# Fitting a nanobody to a trigger factor domain protein

The surface this nanobody covers is mostly helical, with a few loop residues at its edges. It mixes acidic side chains with a stretch of leucine, valine, isoleucine and phenylalanine. It belongs to a trigger factor C-terminal domain-containing protein from Candidatus Roizmanbacteria.

Target sequence: MTDQNLAANNIADEKLLEEFVDRLIKEKNSPYVKDENRNEVKKMLLDDVADAINRKLVAQLTDKQVDELNVLLEKKVADEELNGFFKKNINNLDQIIAQALTDFRAGYLTVSYQPKKDDSDLPPPAPVNK

Starting nanobody: QVQLVESGGGLVQAGGSLRLSCAASGIDSVYYSPAWYRQDPGKQRALVARIYILGLRIYDDSVKGRFTISRDNAKNTVHLQMNSLKPEDTAVYYCNARVLESGRSYWGQGTQVTVSS

Every complex described here is a computed model, and every binding outcome is a prediction drawn from such models, not a measurement. Residues are numbered sequentially along each chain, without an antibody numbering scheme. Each variant makes its changes to the incumbent, the best nanobody so far.

## 1. I53S and G103A

Problem: The binder's Ile53, in CDR2, rests against target Asn54 and Phe86, and its backbone hydrogen bonds to that asparagine. Gly103, in CDR3, grazes target Arg55. What do I53S and G103A do?

Solution: The variant is far less likely to bind, by the model, and has no reliable placement on the target. Losing the isoleucine's nonpolar bulk is a plausible cause, though the alanine may contribute.

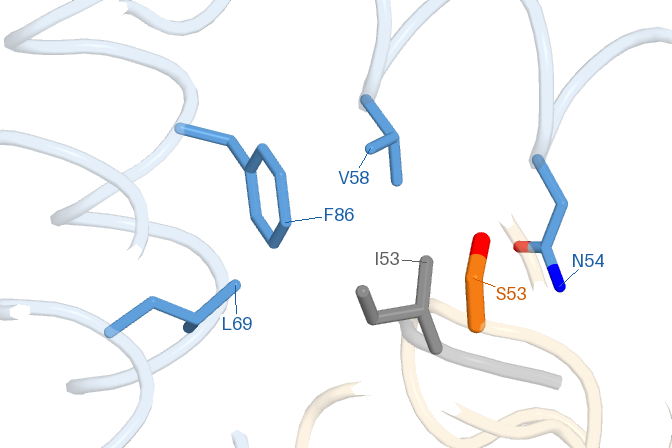
I53S is laid onto the incumbent's pose, with the old side chain in gray, the new one in orange, and target Asn54, Val58, Leu69 and Phe86 in blue. In every panel, a dashed line is a polar contact in that particular model; the text follows the consensus of the predictions, so the two can differ.

## 2. Y52R and R57L

Problem: In CDR2, Tyr52 hydrogen bonds to target Asp47 and lies along Ala50, Asp51 and Asn54. Binder Arg57 only brushes target Glu14 and Asp79. How do Y52R and R57L fare?

Solution: Predicted affinity is much lower, and no convincing complex forms. Arginine might seem a match for the two aspartates, but it probably cannot reproduce the fit of a flat ring against the helix. The effect of R57L is not separated.

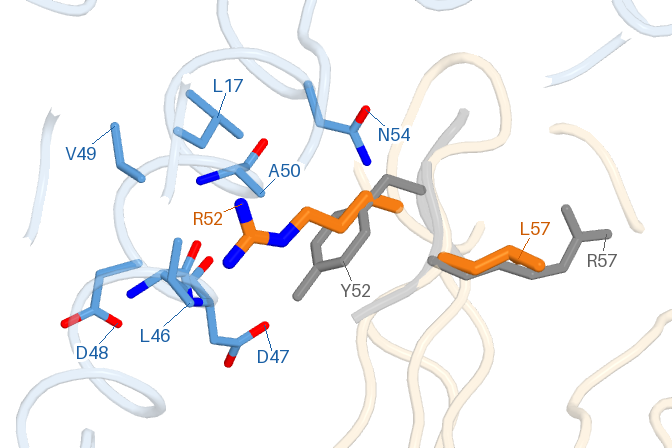
Y52R and R57L are overlaid on the incumbent's pose near target Leu17, Asp47, Ala50 and Asn54.

## 3. L54F and R98P

Problem: Binder Leu54 touches target Ile11, Leu57 and Phe86, while Arg98 in CDR3 forms salt bridges with target Asp47 and Asp51. What follows from L54F with R98P?

Solution: Predicted affinity is about the same, so the incumbent stays. Phe54 keeps the leucine's partners and adds target Ala12, Ile53 and Asn54. Pro98 makes no lasting contact, and binder Glu101 loses its backbone hydrogen bond to target Arg55. Extra packing may be offsetting the lost polar interactions.

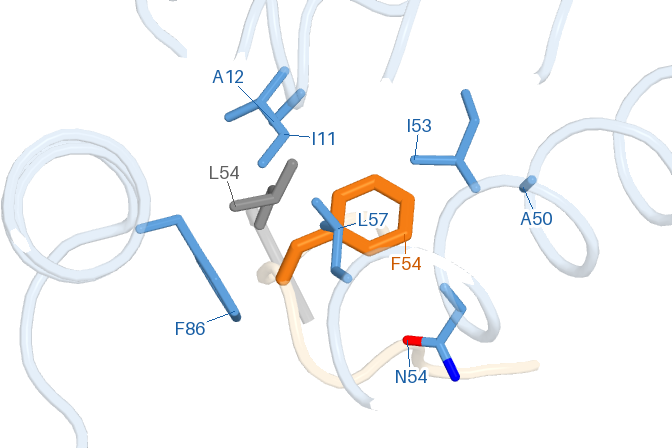
L54F is shown among target Ile11, Ala12, Ile53, Asn54, Leu57 and Phe86.

## 4. S33D

Problem: Ser33, in CDR1, has no regular partner on the target. What happens when S33D puts a negative charge there?

Solution: This variant has lower predicted affinity. Asp33 hydrogen bonds to target Asn54 but sits close to target Asp51, and binder Ile53 loses its backbone hydrogen bond to that same asparagine. Charge repulsion and the lost bond likely outweigh the gain.

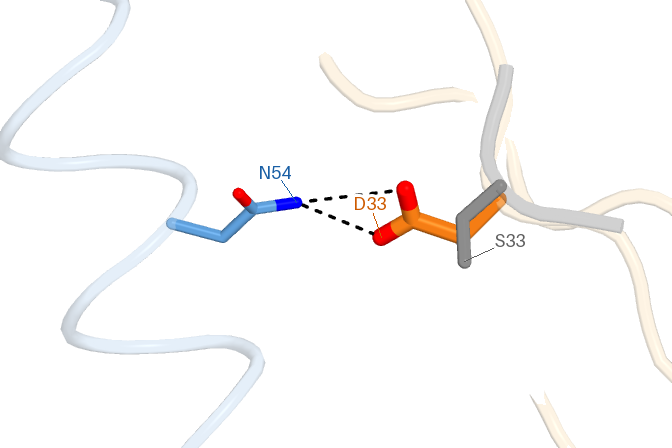
S33D appears beside target Asn54.

## 5. Y52S and S105P

Problem: Y52S removes the binder ring that covers target Asp47, Ala50, Asp51 and Asn54. S105P alters a CDR3 serine that just reaches target Asp121. How does the model respond?

Solution: It finds binding far less likely and settles on no clear pose. Serine keeps a hydroxyl but is probably too short to do the tyrosine's job. Proline could also distort CDR3.

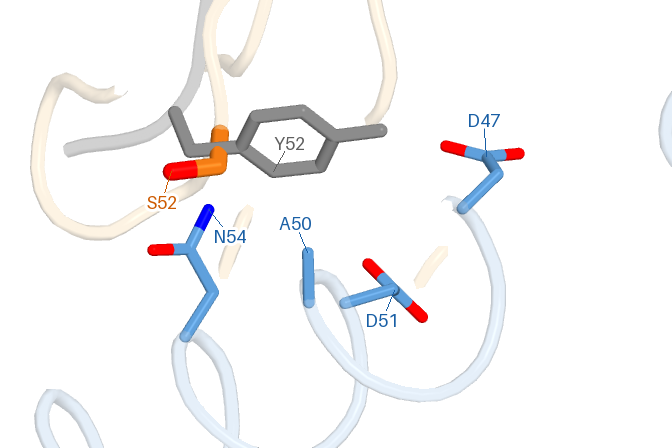
Y52S is superimposed on the incumbent's pose with target Asp47, Ala50, Asp51 and Asn54.

## 6. V30T and L56F

Problem: Val30 of CDR1 nestles against target Leu69, Asn70 and Leu73, and Leu56 of CDR2 leans on target Glu14. Where do V30T and L56F lead?

Solution: Predicted affinity is far lower, with no dependable binding geometry. Threonine has valine's shape but would bring a hydroxyl up to two leucines, while phenylalanine may fit differently from leucine. Either could be responsible.

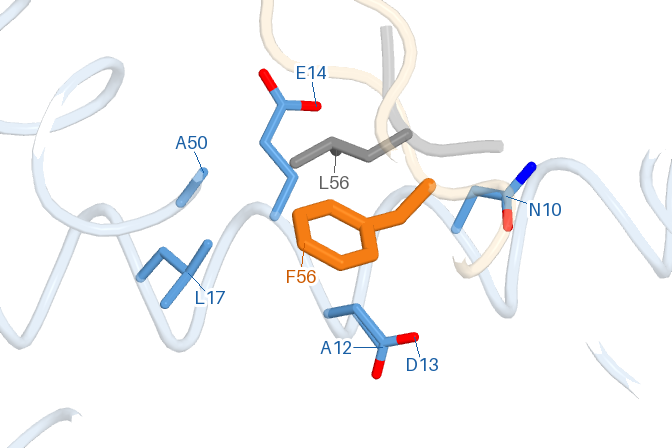
L56F is drawn with target Ala12, Asp13, Glu14, Leu17 and Ala50.

## 7. V30T and I58L

Problem: V30T again changes the binder valine beside target Leu69 and Leu73. This time it comes with I58L, at a CDR2 residue touching target Leu46. What does this pairing do?

Solution: By the model, it too is much less likely to bind, and its placement is uncertain. Suspicion falls on the shared threonine and its added polarity, although V30T is never tested alone.

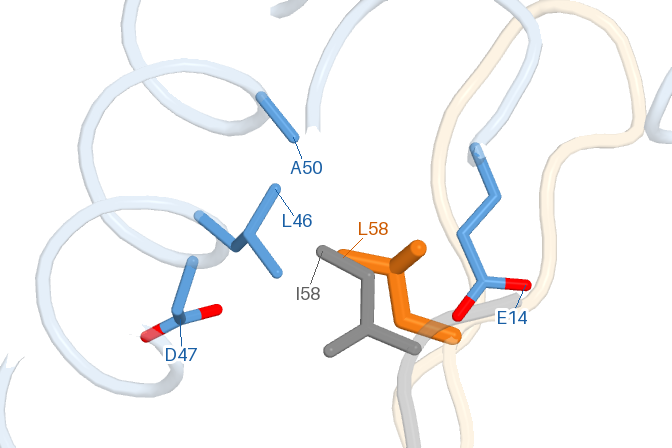
I58L is shown near target Glu14, Leu46, Asp47 and Ala50.

## 8. Y31F and R50I

Problem: Tyr31 in CDR1 contacts target Val66, and Arg50 in CDR2 pairs with target Asp47. What is the effect of Y31F and R50I?

Solution: The result is a much lower predicted affinity and no trustworthy pose. Phenylalanine preserves the ring, whereas isoleucine cannot form a salt bridge, so R50I seems the likelier cause.

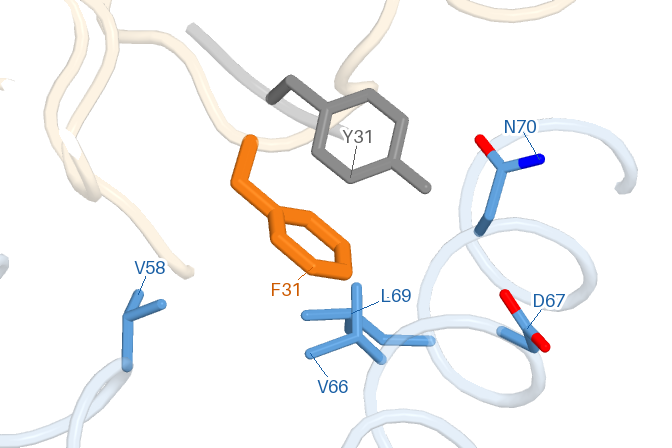
Y31F is laid onto the incumbent's pose beside target Val58, Val66, Leu69 and Asn70.

## 9. L56V and R57P

Problem: Binder Leu56 sits against target Glu14, which the neighboring binder residue Arg57 only skims. How does CDR2 take L56V and R57P?

Solution: Binding becomes far less likely in the model, which cannot place the nanobody with confidence. Valine and proline both restrict the backbone, so together they may bend the loop away from its working shape.

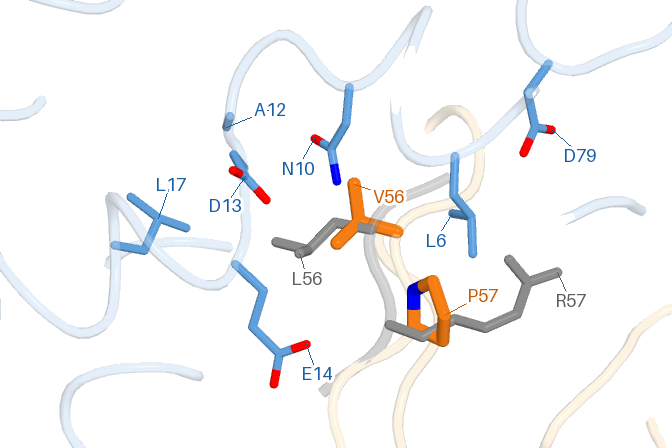
L56V and R57P are overlaid on the incumbent's pose with target Ala12, Glu14, Leu17 and Asp79.

## 10. L54A and L56Y

Problem: L54A trims the binder leucine touching target Ile11, Leu57 and Phe86, while L56Y enlarges the one touching target Glu14. What is the net result?

Solution: Predicted affinity is lower. Ala54 retains only target Phe86, while Tyr56 spreads across target Ala12, Glu14, Leu17 and Ala50. The added contact apparently fails to make up for a poorly filled hydrophobic patch.

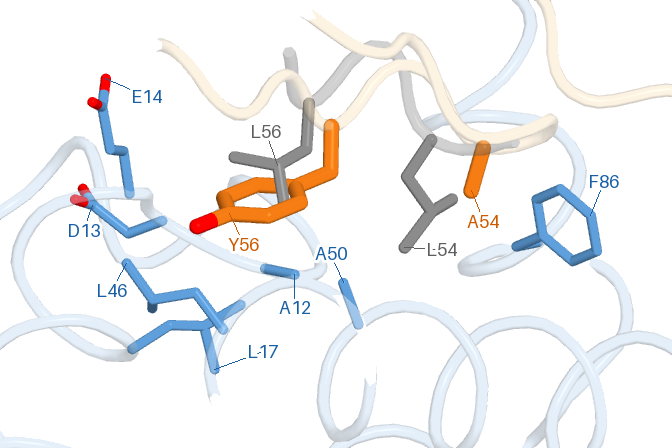
L56Y and L54A appear with target Ala12, Glu14, Leu17, Ala50 and Phe86.

## 11. I53D

Problem: Binder Ile53 lies against target Asn54 and Phe86. What does I53D do on its own?

Solution: This single change leaves predicted affinity far lower, with no well-defined complex. The position seems to need a nonpolar side chain, since aspartate would have to shed water to occupy a largely oily site.

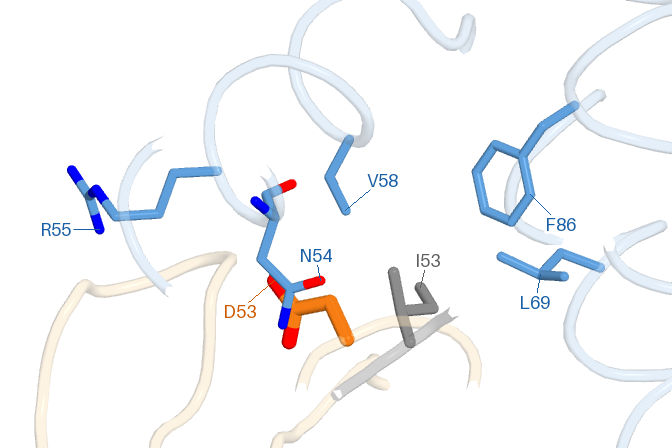
I53D is set onto the incumbent's pose among target Asn54, Arg55, Val58, Leu69 and Phe86.

## 12. Y31S and R57H

Problem: Binder Tyr31 rests on target Val66, and binder Arg57 makes glancing contact with target Glu14 and Asp79. What comes of Y31S with R57H?

Solution: The model rates the variant far less likely to bind. Ser31 has no stable contact, while His57 still brushes target Glu14. Loss of the ring's packing is the more visible difference and the more probable explanation.

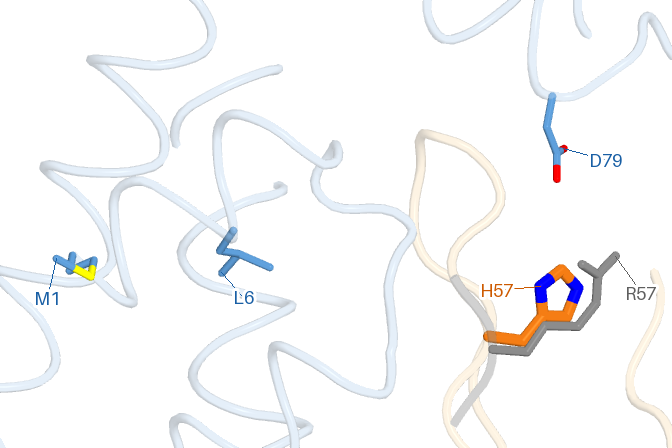
R57H is shown with target Met1, Leu6 and Asp79.

## 13. L54I

Problem: Binder Leu54 meets target Ile11, Leu57 and Phe86. Does it matter when L54I moves the side chain's branch one carbon closer to the backbone?

Solution: Predicted affinity is higher, and this variant becomes the incumbent. Ile54 packs against target Asn54, Leu57 and Phe86, and its backbone hydrogen bonds to the asparagine. Binder Ser33 also bonds to target Asn54, and binder Tyr52 to the backbone of target Asp47, though a little packing is lost elsewhere. The new shape may seat the loop better for hydrogen bonding while keeping the patch covered.

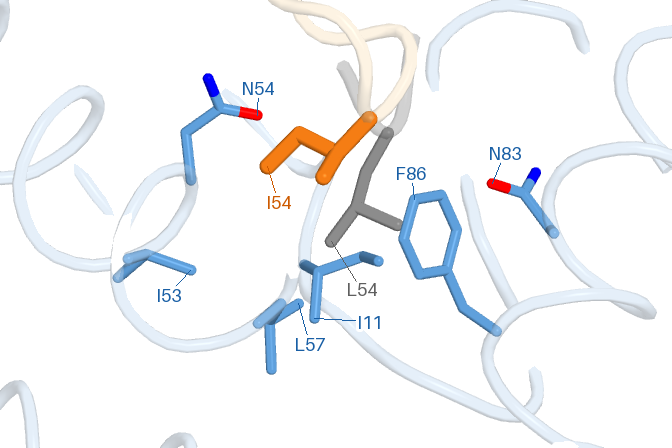
L54I is drawn among target Ile11, Ile53, Asn54, Leu57 and Phe86.

## 14. R57T and L100I

Problem: Binder Arg57 scarcely reaches target Glu14, and Leu100 in CDR3 touches target Val58. How do R57T and L100I compare with the new incumbent?

Solution: The pair is more likely to bind, by the model, and both changes are carried forward. Thr57 remains peripheral. Ile100 contacts target Asn54, Arg55 and Val58 and makes a backbone hydrogen bond to the arginine, while binder Ile54 picks up target Ile53. The contacts point toward L100I, but threonine could help by shaping CDR2.

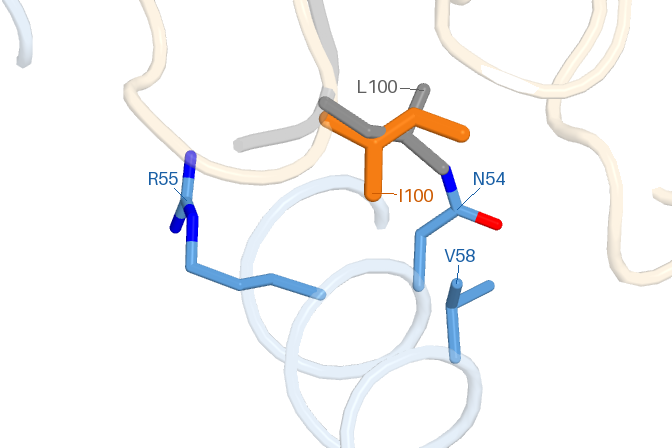
L100I appears beside target Asn54, Arg55 and Val58.

## 15. R50T and G103Y

Problem: Binder Arg50 holds a salt bridge to target Asp47, and binder Gly103 lies at the fringe of target Arg55. What happens with R50T and G103Y?

Solution: Predicted affinity is much lower, and the pose is unresolved. A second large loss on replacing Arg50 suggests its salt bridge matters, though a bulky ring in place of glycine could also upset CDR3.

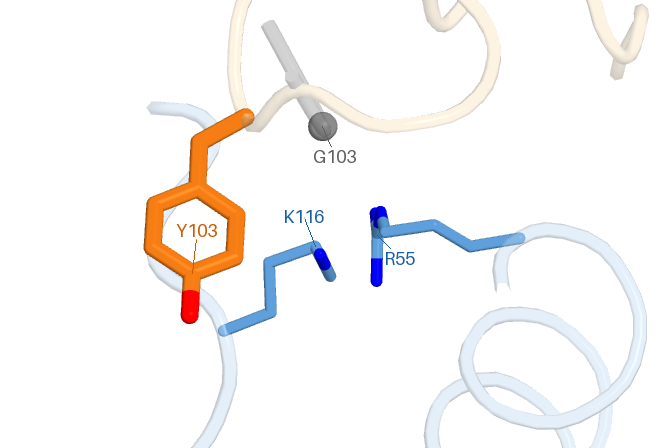
G103Y is superimposed on the incumbent's pose near target Arg55 and Lys116.

## 16. L56E and R98S

Problem: Binder Leu56 now touches target Ala12 and Glu14, while binder Arg98 bridges target Asp47 and Asp51. What do L56E and R98S bring?

Solution: Modeled binding is far less likely, and no reliable complex emerges. One change puts an acid next to target Glu14, and the other removes a positive partner for the aspartates. Both plausibly worsen the charge match with this acidic surface.

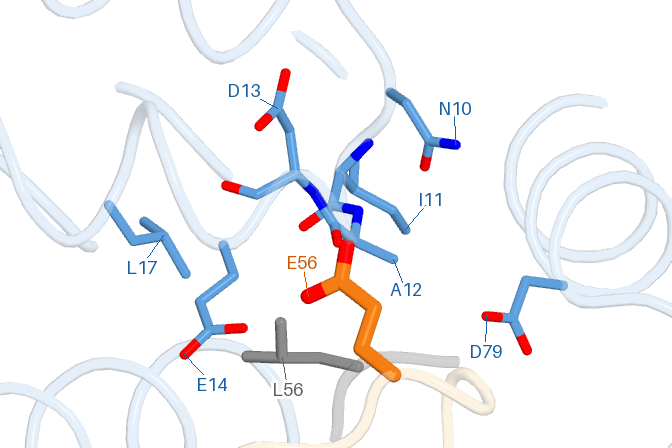
L56E is laid onto the incumbent's pose with target Ala12, Asp13, Glu14 and Leu17.

## 17. I53V and I54L

Problem: In the incumbent, binder Ile53 contacts target Val58 and Leu73, and binder Ile54 contacts target Ile53, Asn54, Leu57 and Phe86. What if I53V shortens the first and I54L returns the second to leucine?

Solution: The variant has far lower predicted affinity and no clear pose. Undoing the favorable L54I probably contributes, but the starting design docks with leucine there, so the contacts do not fully explain the size of the loss.

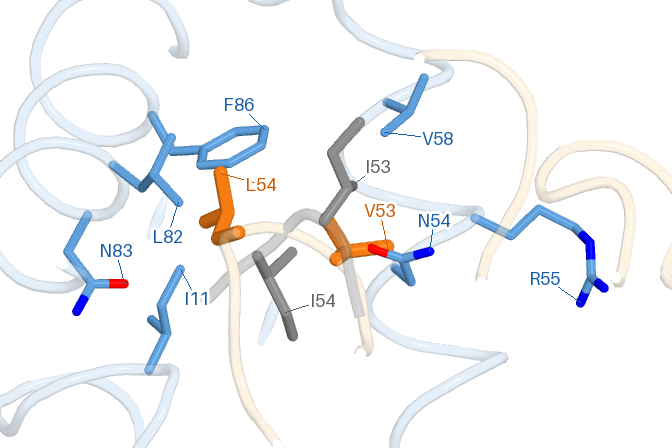
I54L and I53V are overlaid on the incumbent's pose near target Ile11, Asn54, Val58 and Phe86.

## 18. P34K and I53V

Problem: Pro34 in CDR1 has no consistent target contact, and binder Ile53 sits against target Val58 and Leu73. How does P34K combine with I53V?

Solution: Predicted affinity is higher, making this the new incumbent. Val53 keeps target Val58 and makes a backbone hydrogen bond to target Asn54. Binder Ile58 gains contact with target Glu14 and Asp47, and the backbone of binder Tyr59 bonds to that glutamate. Binder Ser33 loses its hydrogen bond, and some contact with target Leu73 goes too. Lys34 has no steady partner on the target, so any effect it has is probably indirect. Neither change can take sole credit.

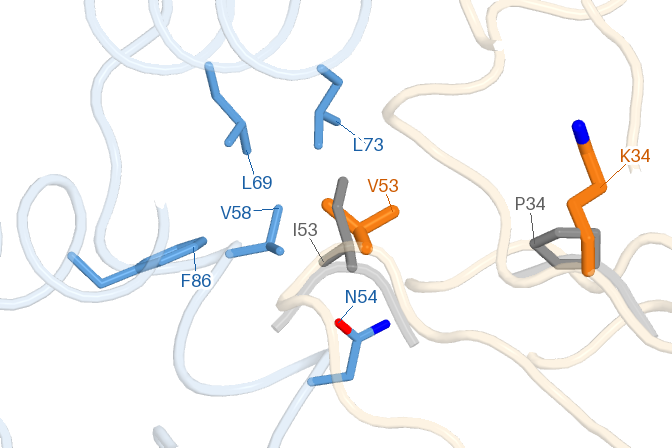
I53V and P34K are shown with target Asn54, Val58, Leu69, Leu73 and Phe86.

## What this target wants from a binder

The best design is variant 18, which carries P34K, I53V, L54I, R57T and L100I. Its predicted affinity is far higher than that of the start, and its interface is modeled with confidence.

Final sequence: QVQLVESGGGLVQAGGSLRLSCAASGIDSVYYSKAWYRQDPGKQRALVARIYVIGLTIYDDSVKGRFTISRDNAKNTVHLQMNSLKPEDTAVYYCNARVIESGRSYWGQGTQVTVSS

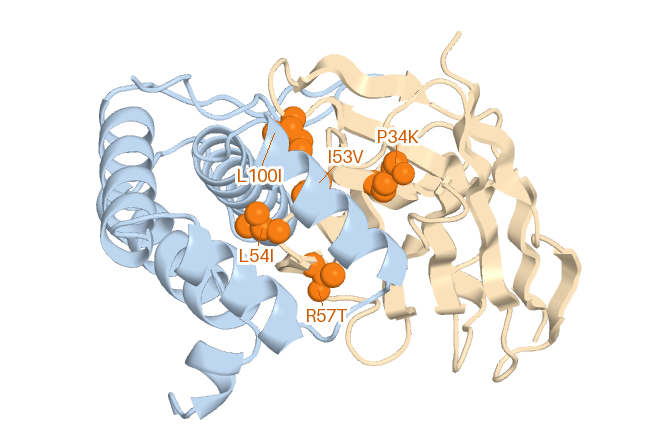
The final complex shows the target in pale blue, the binder in pale orange, and side chains that differ from the start as orange spheres.

The predictions favor an interface built around CDR2. Binder position 53 suits a branched nonpolar residue, either isoleucine or, in the final context, valine. Position 54 does best with isoleucine against target Leu57 and Phe86, the only gain traced to a single change. Both backbones hydrogen bond to target Asn54.

Around target Asp47 and Asp51, the models favor tyrosine at binder position 52 and arginine at 50. Binder Arg98 adds salt bridges, though its loss is tolerated alongside L54F. Valine at binder position 30, tyrosine at 31, leucine at 56 and isoleucines at 58 and 100 supply the surrounding packing. The evidence for all of these comes from paired changes, so it is less certain.

The predictions argue most directly against aspartate at binder positions 33 and 53. More tentatively, they discourage an acid at 56, a polar residue at 30, small side chains at 31 or 52 through 54, and giving up the positive charge at 50.